# Substitutions in a nanobody against a Nocardia DUF4286 family protein

A methionine in a surface loop marks the site on this target, a DUF4286 family protein from Nocardia. The loop offers exposed backbone for hydrogen bonds, and the helix before it presents leucines and an arginine. The binder is a 123-residue nanobody that meets both features with its three binding loops, CDR1, CDR2 and CDR3.

Target sequence: MAQRLLVFATPRAGAEEEYEKWYSEVHIPEMLEIPGVVSAEWHRLVRGGPDDESHLSVFVLAADAEATAVLGELRARSTDGRMTMSPAVDPTHTKITVYEAL

Starting binder sequence: QWQLVESGGGLVQAGGSLRLSCTASGFTFSTYYMGWYRQTAGNEREWVAFISGEGRPQYADSVKGRFTISRDNAKNTVYLQMNSLKPEDTAVYYCAALRYPADPDDTELLEYWGQGTPVTVSS

In silico complex, binder last:
Amino acid sequence: MAQRLLVFATPRAGAEEEYEKWYSEVHIPEMLEIPGVVSAEWHRLVRGGPDDESHLSVFVLAADAEATAVLGELRARSTDGRMTMSPAVDPTHTKITVYEAL
Amino acid sequence: QWQLVESGGGLVQAGGSLRLSCTASGFTFSTYYMGWYRQTAGNEREWVAFISGEGRPQYADSVKGRFTISRDNAKNTVYLQMNSLKPEDTAVYYCAALRYPADPDDTELLEYWGQGTPVTVSS
Repeated sequence: MAQRLLVFATPRAGAEEEYEKWYSEVHIPEMLEIPGVVSAEWHRLVRGGPDDESHLSVFVLAADAEATAVLGELRARSTDGRMTMSPAVDPTHTKITVYEAL
Repeated sequence: QWQLVESGGGLVQAGGSLRLSCTASGFTFSTYYMGWYRQTAGNEREWVAFISGEGRPQYADSVKGRFTISRDNAKNTVYLQMNSLKPEDTAVYYCAALRYPADPDDTELLEYWGQGTPVTVSS
């Protein structure tokens, strides 16, 4: 079954516009270059509580791709600079999770 | 345990130079983005620069051409060379380390901060 990376995040306060511009124009395109990442959908929270993050992105992986391999490549590209970091990212409010279709 | 220790701050006249250092321990330094932020009293921290594990830099517009970030992975140290300093550069400068998770069991980005080193630029 195809796996998905779900990224729940709230940007640093006051940096929402900078974060959204970077995420859509830079980050998603860079994620789509990782082998095994097929598509991305990006969402804003419409209804939730104080513990919910303001943004959700869903990266669909190819049926034969392993989430562990994709995450390893993300880290390698972050290390060598092929992934561009944004100062709008709040690491304390960013969580990367893996889901599988039932 | 992880530790980030900044040094090199001080008092300098406008137009002068300072070099900040930040030495890391307790984690695999070469896999982290290293960065510098600064903060003036009563304000939020302002991003200054990032450098990837293999040395690709990024700069805030306010410091481009005047500041240079670099790293020495053998010494677990990141540097900020600050030239052509202005009174507006007066702040406490903080070192930061950031890394993406590498596997499904690691759901959070890692972030470490130093305690800061004060820089004062007099006119």

Residues are numbered sequentially along each chain, without an antibody numbering scheme. All structures and outcomes here are computed, and none is measured. Each trial alters the working design, meaning the best binder so far.

Trial 1. Substituting T to L at position 31 gives a far worse prediction than the starting design. In CDR1, T31 only grazes target R75 and T79, and the leucine variant cannot be placed reliably on the target. A larger, nonpolar side chain may suit this polar edge poorly, although such light contacts do not explain so large a loss.

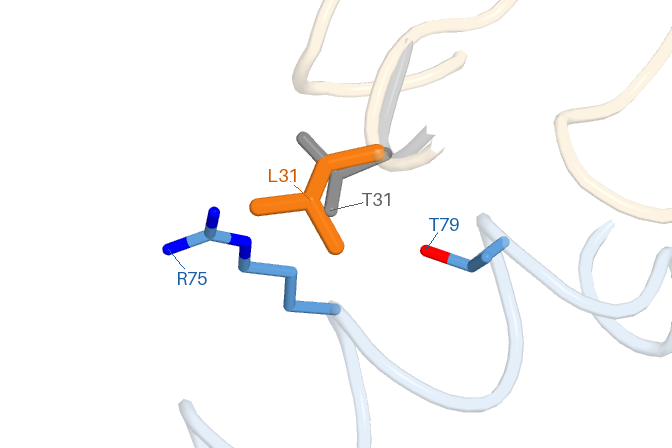
T to L at position 31, with the old side chain in gray, the new one in orange, and target R75 and T79 in blue. In every panel, a dashed line is a polar contact in that particular model; the text counts only contacts that most of the models share.

Trial 2. If the binder takes on R to Q at position 56, its engagement is predicted to be greatly impaired. R56 in CDR2 lies against target G81 and hydrogen bonds to its backbone, whereas glutamine yields no dependable model of the complex. The reach and positive charge of arginine probably suit the backbone carbonyls just past the end of the target helix.

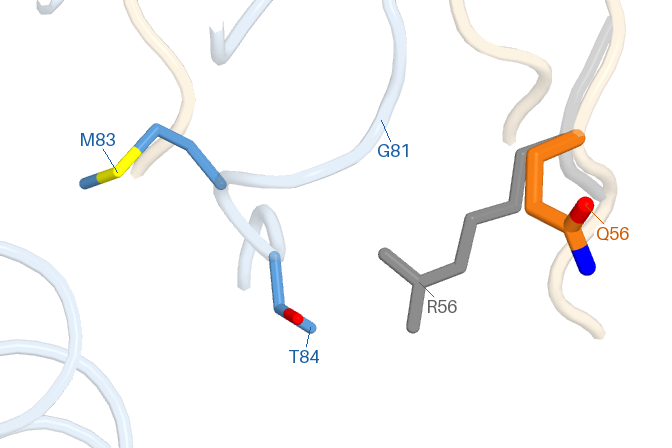
R to Q at position 56, beside target G81, M83 and T84.

Trial 3. Carrying Y to F at position 33 and Q to W at position 58, the binder forms a much weaker predicted interaction than the working design. Binder Y33 rests on target S78 and M85 and hydrogen bonds to the M83 backbone, while binder Q58 bonds to the M85 backbone. The variant has no well-defined binding position. Losing the hydroxyl, exchanging the amide for a bulky ring, or both may be responsible.

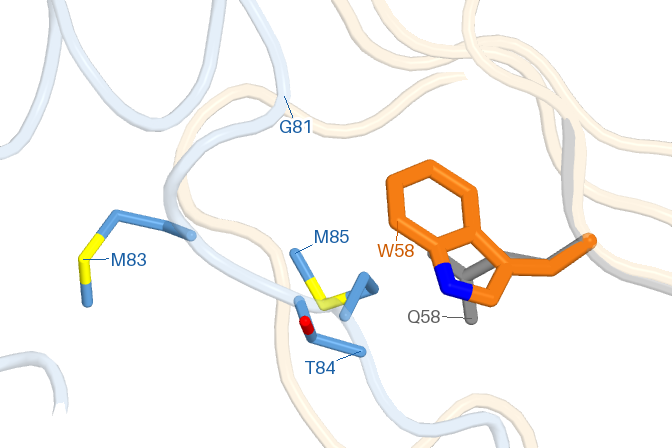
Q to W at position 58, with target G81, M83, T84 and M85.

Trial 4. Against the working design, A to T at position 102 is computed to be far worse. Both side chains contact target R75 from CDR3, but binder R99 loses its packing against that arginine. Binder E111 also ceases to lie near the like-charged target D90. The branched threonine may shift the loop, though these modest changes hardly account for the size of the drop.

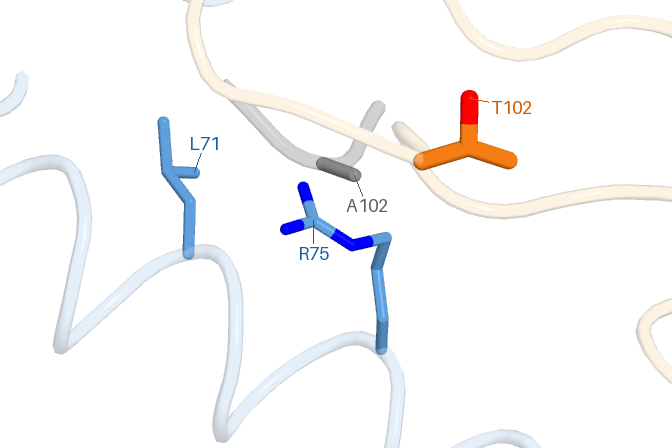
A to T at position 102, near target L71 and R75.

Trial 5. With E to G at position 54 and Q to E at position 58, engagement is expected to suffer severely. Binder E54 lies against target T79 and D80 and shares a backbone hydrogen bond with T79, and no convincing complex emerges after the change. Glutamate at position 58 cannot donate a hydrogen bond as glutamine can, so it may forfeit the link to the target M85 backbone. This trial cannot separate the two effects.

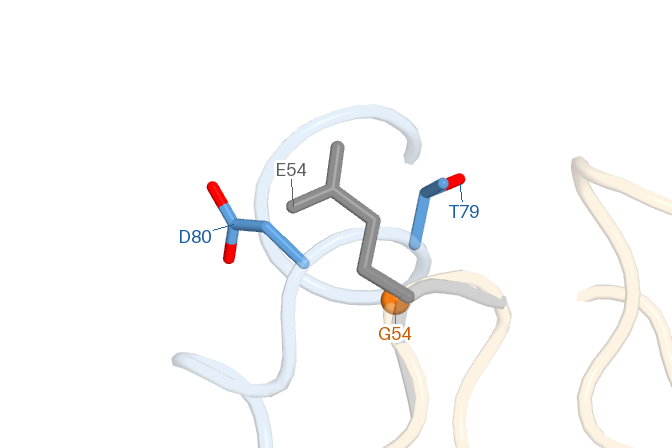
E to G at position 54, beside target T79 and D80.

Trial 6. A binder carrying R to D at position 99 and D to R at position 103 is predicted to bind much more weakly than the working design. Binder R99 packs against target R75 despite their like charges, and binder D103 just brushes target L71. Aspartate looks like a natural partner for R75, yet the exchange leaves the binding position uncertain. It may sacrifice useful packing, or simply move the repulsion along CDR3.

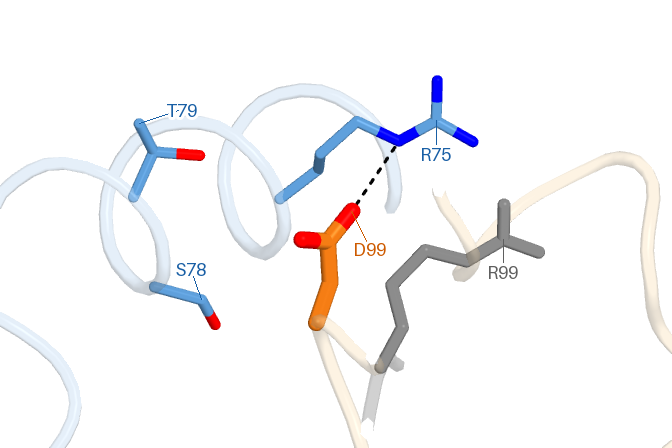
R to D at position 99, with target R75, S78 and T79.

Trial 7. Together, R to G at position 56, L to W at position 98 and E to Q at position 108 give a far worse prediction. Beforehand, binder L98 sits against target P91, and binder E108 skims target T94 and K95. The variant's contacts cannot be assigned with confidence. Glycine removes the side chain that holds target G81, which trial 2 suggests could be damaging enough alone.

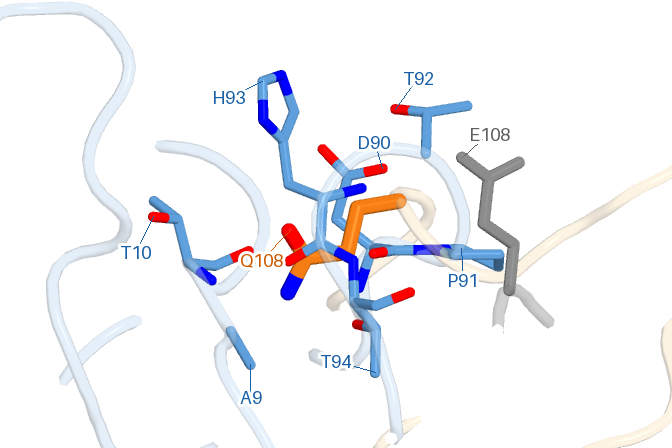
E to Q at position 108, with target A9, T10 and the stretch from D90 to T94.

Trial 8. If the binder takes on D to I at position 103, its engagement is predicted to be enhanced. Where aspartate scarcely reaches target L71, isoleucine packs against it, plausibly because a nonpolar side chain is a better neighbor for leucine. CDR3 also rearranges. Binder Y100 gains packing and a hydrogen bond with target H27, and binder L110 replaces L109 against target P91, while binder P101 loses its packing and T107 its backbone bond with target I96. This variant becomes the working design.

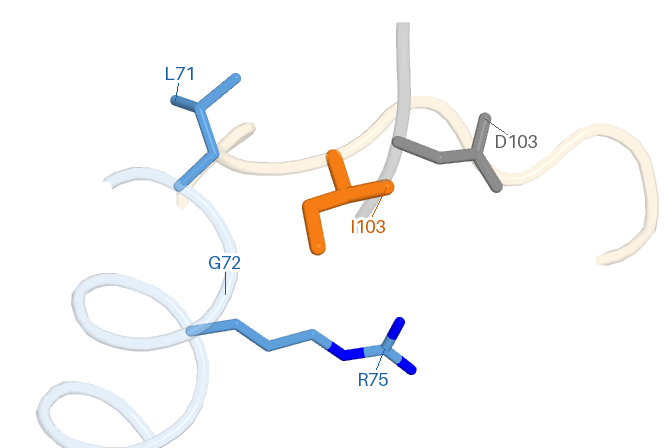
D to I at position 103, near target L71, G72 and R75.

Trial 9. Carrying E to G at position 54, I to L at position 103 and L to Y at position 110, the binder forms a stronger predicted interaction. G54 gives up side-chain packing but keeps the backbone bond to target T79. L103 reaches target R75 as well as L71, and Y110 stays on target P91. Binder Y100 trades contact with target L74 for T94. The broader packing of L103 may help, but no substitution is tested alone. All three are carried forward.

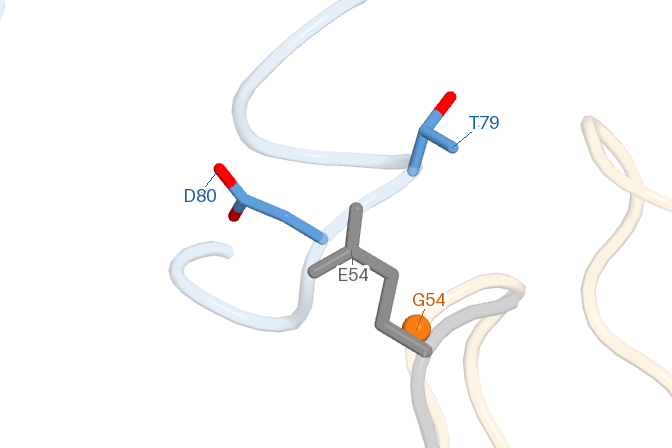
E to G at position 54, with target T79 and D80.

Trial 10. Relative to the new working design, Y to F at position 33 with F to Y at position 50 is computed to be worse. F33 still rests on target S78 and M85 but lacks the hydroxyl that bonds to the S78 and M83 backbone. Y50 keeps target M85 and P87 while losing S86. Binder Y100 also loses its bond to target H27 and its packing on T94. Either ring change could underlie the decline.

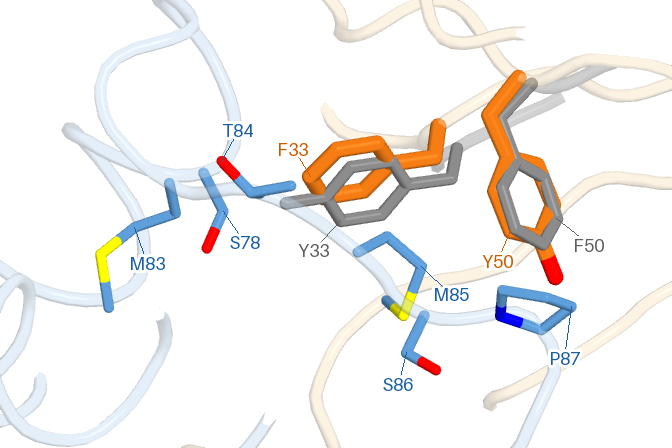
Y to F at position 33 and F to Y at position 50, with target S78 and M83 through P87.

Trial 11. If the binder adopts P to N at position 101 and A to Y at position 102, its engagement is expected to be impaired. P101 packs against target L74 and I96 and bonds through its backbone to R75, whereas N101 only grazes I96. Y102 reaches much further than alanine, contacting target L74, R75, S78 and I96 and bonding to S78. However, binder Y100 leaves target H27, and binder D106 loses its salt bridge to target R75. The new contacts apparently fail to repay the disturbance to the loop.

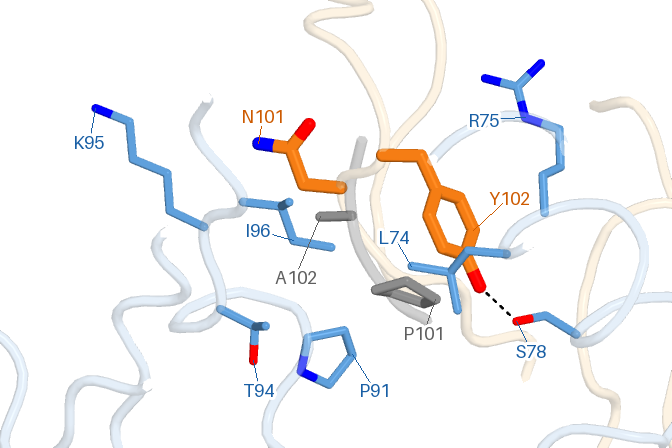
P to N at position 101 and A to Y at position 102, with target L74, R75, S78 and I96.

Trial 12. With R to L at position 56 and L to W at position 98, the modelled interaction is much weaker than that of the working design. L56 still touches target G81 but cannot make the arginine's hydrogen bonds to G81 and T84. W98 turns marginal contact into packing on target M85, V89 and P91, while binder Y100 loses V89 and T94. The lost bonds fit the earlier results at position 56, and tryptophan may also compete with Y100 for space.

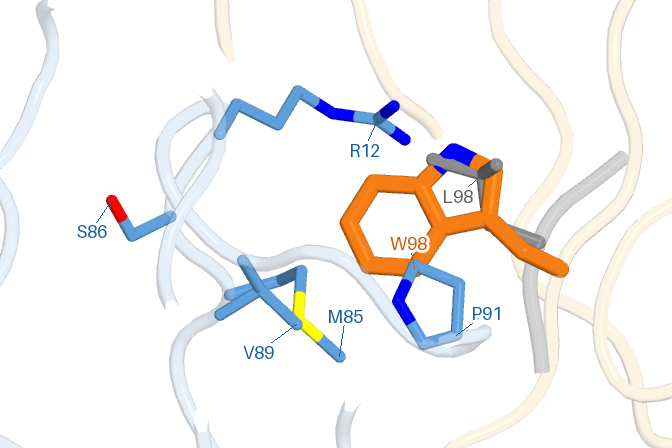
L to W at position 98, among target R12, M85, V89 and P91.

Trial 13. The single substitution E to R at position 111 gives a worse prediction than the working design. E111 in CDR3 forms a salt bridge with target R12 and touches T92, but lies near the like-charged D90. R111 pairs with target D90 instead and leans on P91. Each charge finds a partner, and the arrangement with R12 appears to be the more valuable.

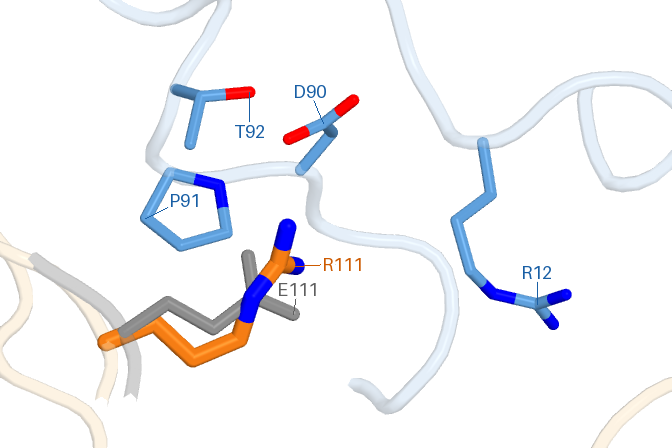
E to R at position 111, with target R12, D90, P91 and T92.

Trial 14. If the binder takes on G to T at position 53, R to K at position 99 and D to K at position 106, its predicted engagement falls sharply. T53 still bonds to the backbone of target T79 and adds packing there. K99 remains near target R75 without packing against it, and K106 abandons the salt bridge to R75, so the charge balance there probably worsens. Elsewhere, binder R56 loses its bond to target T84, and binder Y100 moves from target V89 and T94 toward S78 and M83.

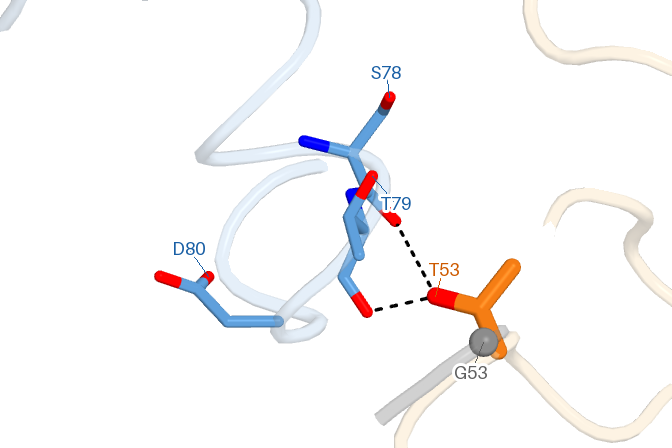
G to T at position 53, beside target S78, T79 and D80.

Trial 15. Carrying P to A at position 104, the binder is predicted to bind more weakly than the working design. P104 makes only glancing contact with target L71 and I96, and A104 makes none that persists. So little contact is lost that the cause may lie in loop shape, since proline restricts the backbone next to binder L103.

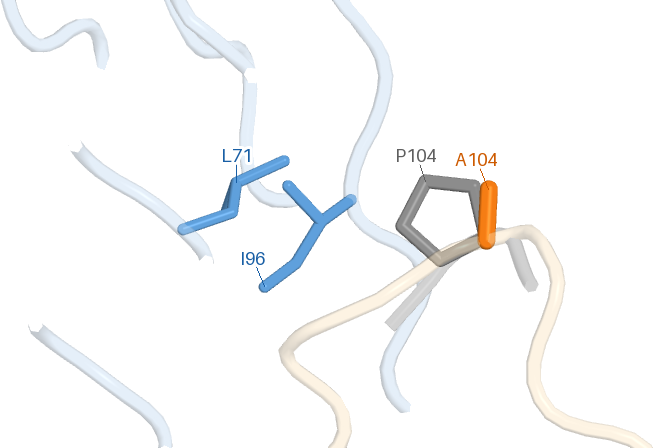
P to A at position 104, near target L71 and I96.

Trial 16. The combination of S to R at position 30, F to L at position 50 and Y to P at position 100 is computed to be far worse. S30 hardly meets target T79, but F50 covers target M85, S86 and P87. Y100 lies among target W22, H27, M85, V89 and T94, bonding to H27 and, through its backbone, to S78. The variant settles into no reliable position, plausibly because both aromatic rings are gone.

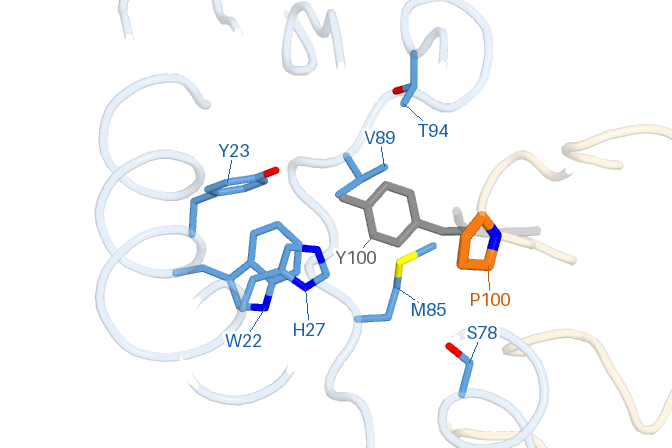
Y to P at position 100, among target W22, H27, M85, V89 and T94.

Trial 17. If the binder adopts Y to G at position 33 and R to Y at position 99, its engagement is expected to be greatly impaired. Glycine removes the ring that meets target S78 and M85, along with its hydrogen bonds, and tyrosine replaces the arginine lying along target R75. No trustworthy complex is obtained, and either loss could be the cause.

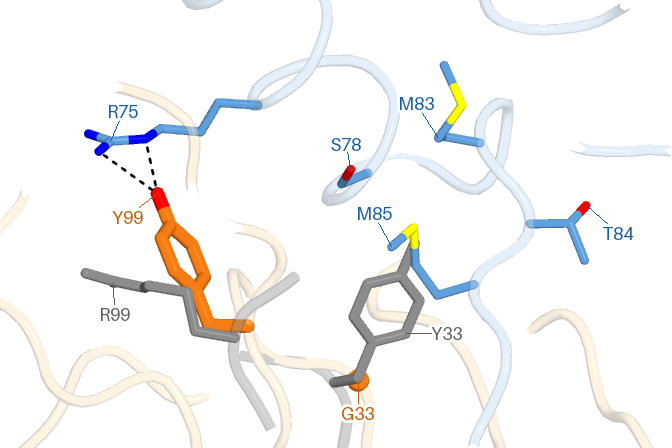
Y to G at position 33 and R to Y at position 99, with target R75, S78, M83 and M85.

Trial 18. Carrying S to Y at position 52 and Y to L at position 110, the binder forms a stronger predicted interaction than the working design. The small S52 in CDR2 only skirts target S78 through G81, whereas Y52 packs against T79, D80, G81 and M85 and bonds to the M85 backbone. L110 keeps the contact with target P91. Binder Y100 regains target L74, while binder Y33 loses its hydrogen bonds and its packing on target S78. Filling space beside the target loop is a plausible reason for the gain, although the substitutions are not separated. Both are kept.

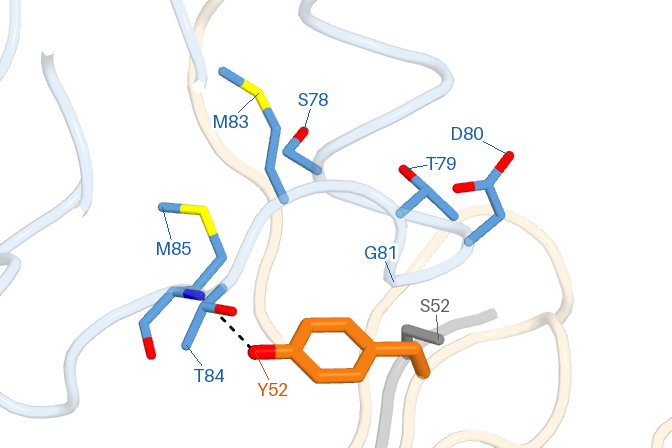
S to Y at position 52, with target T79, D80, G81 and M85.

The design from trial 18 is the best of the series, with a confidently modelled interface and a far better prediction than the start. It differs from the start by S to Y at position 52, E to G at position 54 and D to L at position 103.

Final binder sequence: QWQLVESGGGLVQAGGSLRLSCTASGFTFSTYYMGWYRQTAGNEREWVAFIYGGGRPQYADSVKGRFTISRDNAKNTVYLQMNSLKPEDTAVYYCAALRYPALPDDTELLEYWGQGTPVTVSS

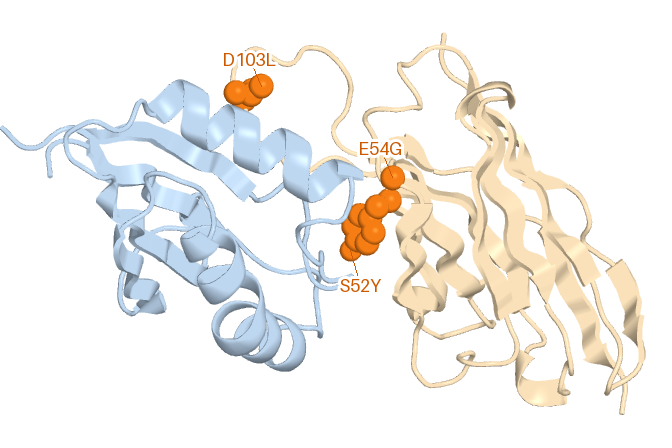
The whole final complex, with the target in pale blue, the binder in pale orange and the side chains that differ from the start as orange spheres.

The predictions favor a binder that surrounds target M85 with aromatic rings, here Y33, F50, Y52 and Y100, and that hydrogen bonds to the backbone of the same loop through Y52, R56 and Q58. Position 54 can do without a side chain. Against the helix, they favor a nonpolar residue at binder position 103 for target L71, a small alanine at 102, and the retention of R99 and the acidic D106 beside target R75. Binder prolines at 101 and 104 may hold this arrangement in shape. At the other edge, target P91 accepts leucine or tyrosine at position 110, and target R12 is matched by glutamate at 111.

The clearest things to avoid are replacing binder R56, placing leucine at 31 or threonine at 102, removing the proline at 104, and reversing the charge at 111. Large rings at 98 or 102 add contacts, but appear only in combinations that disturb existing ones and are predicted to bind less well.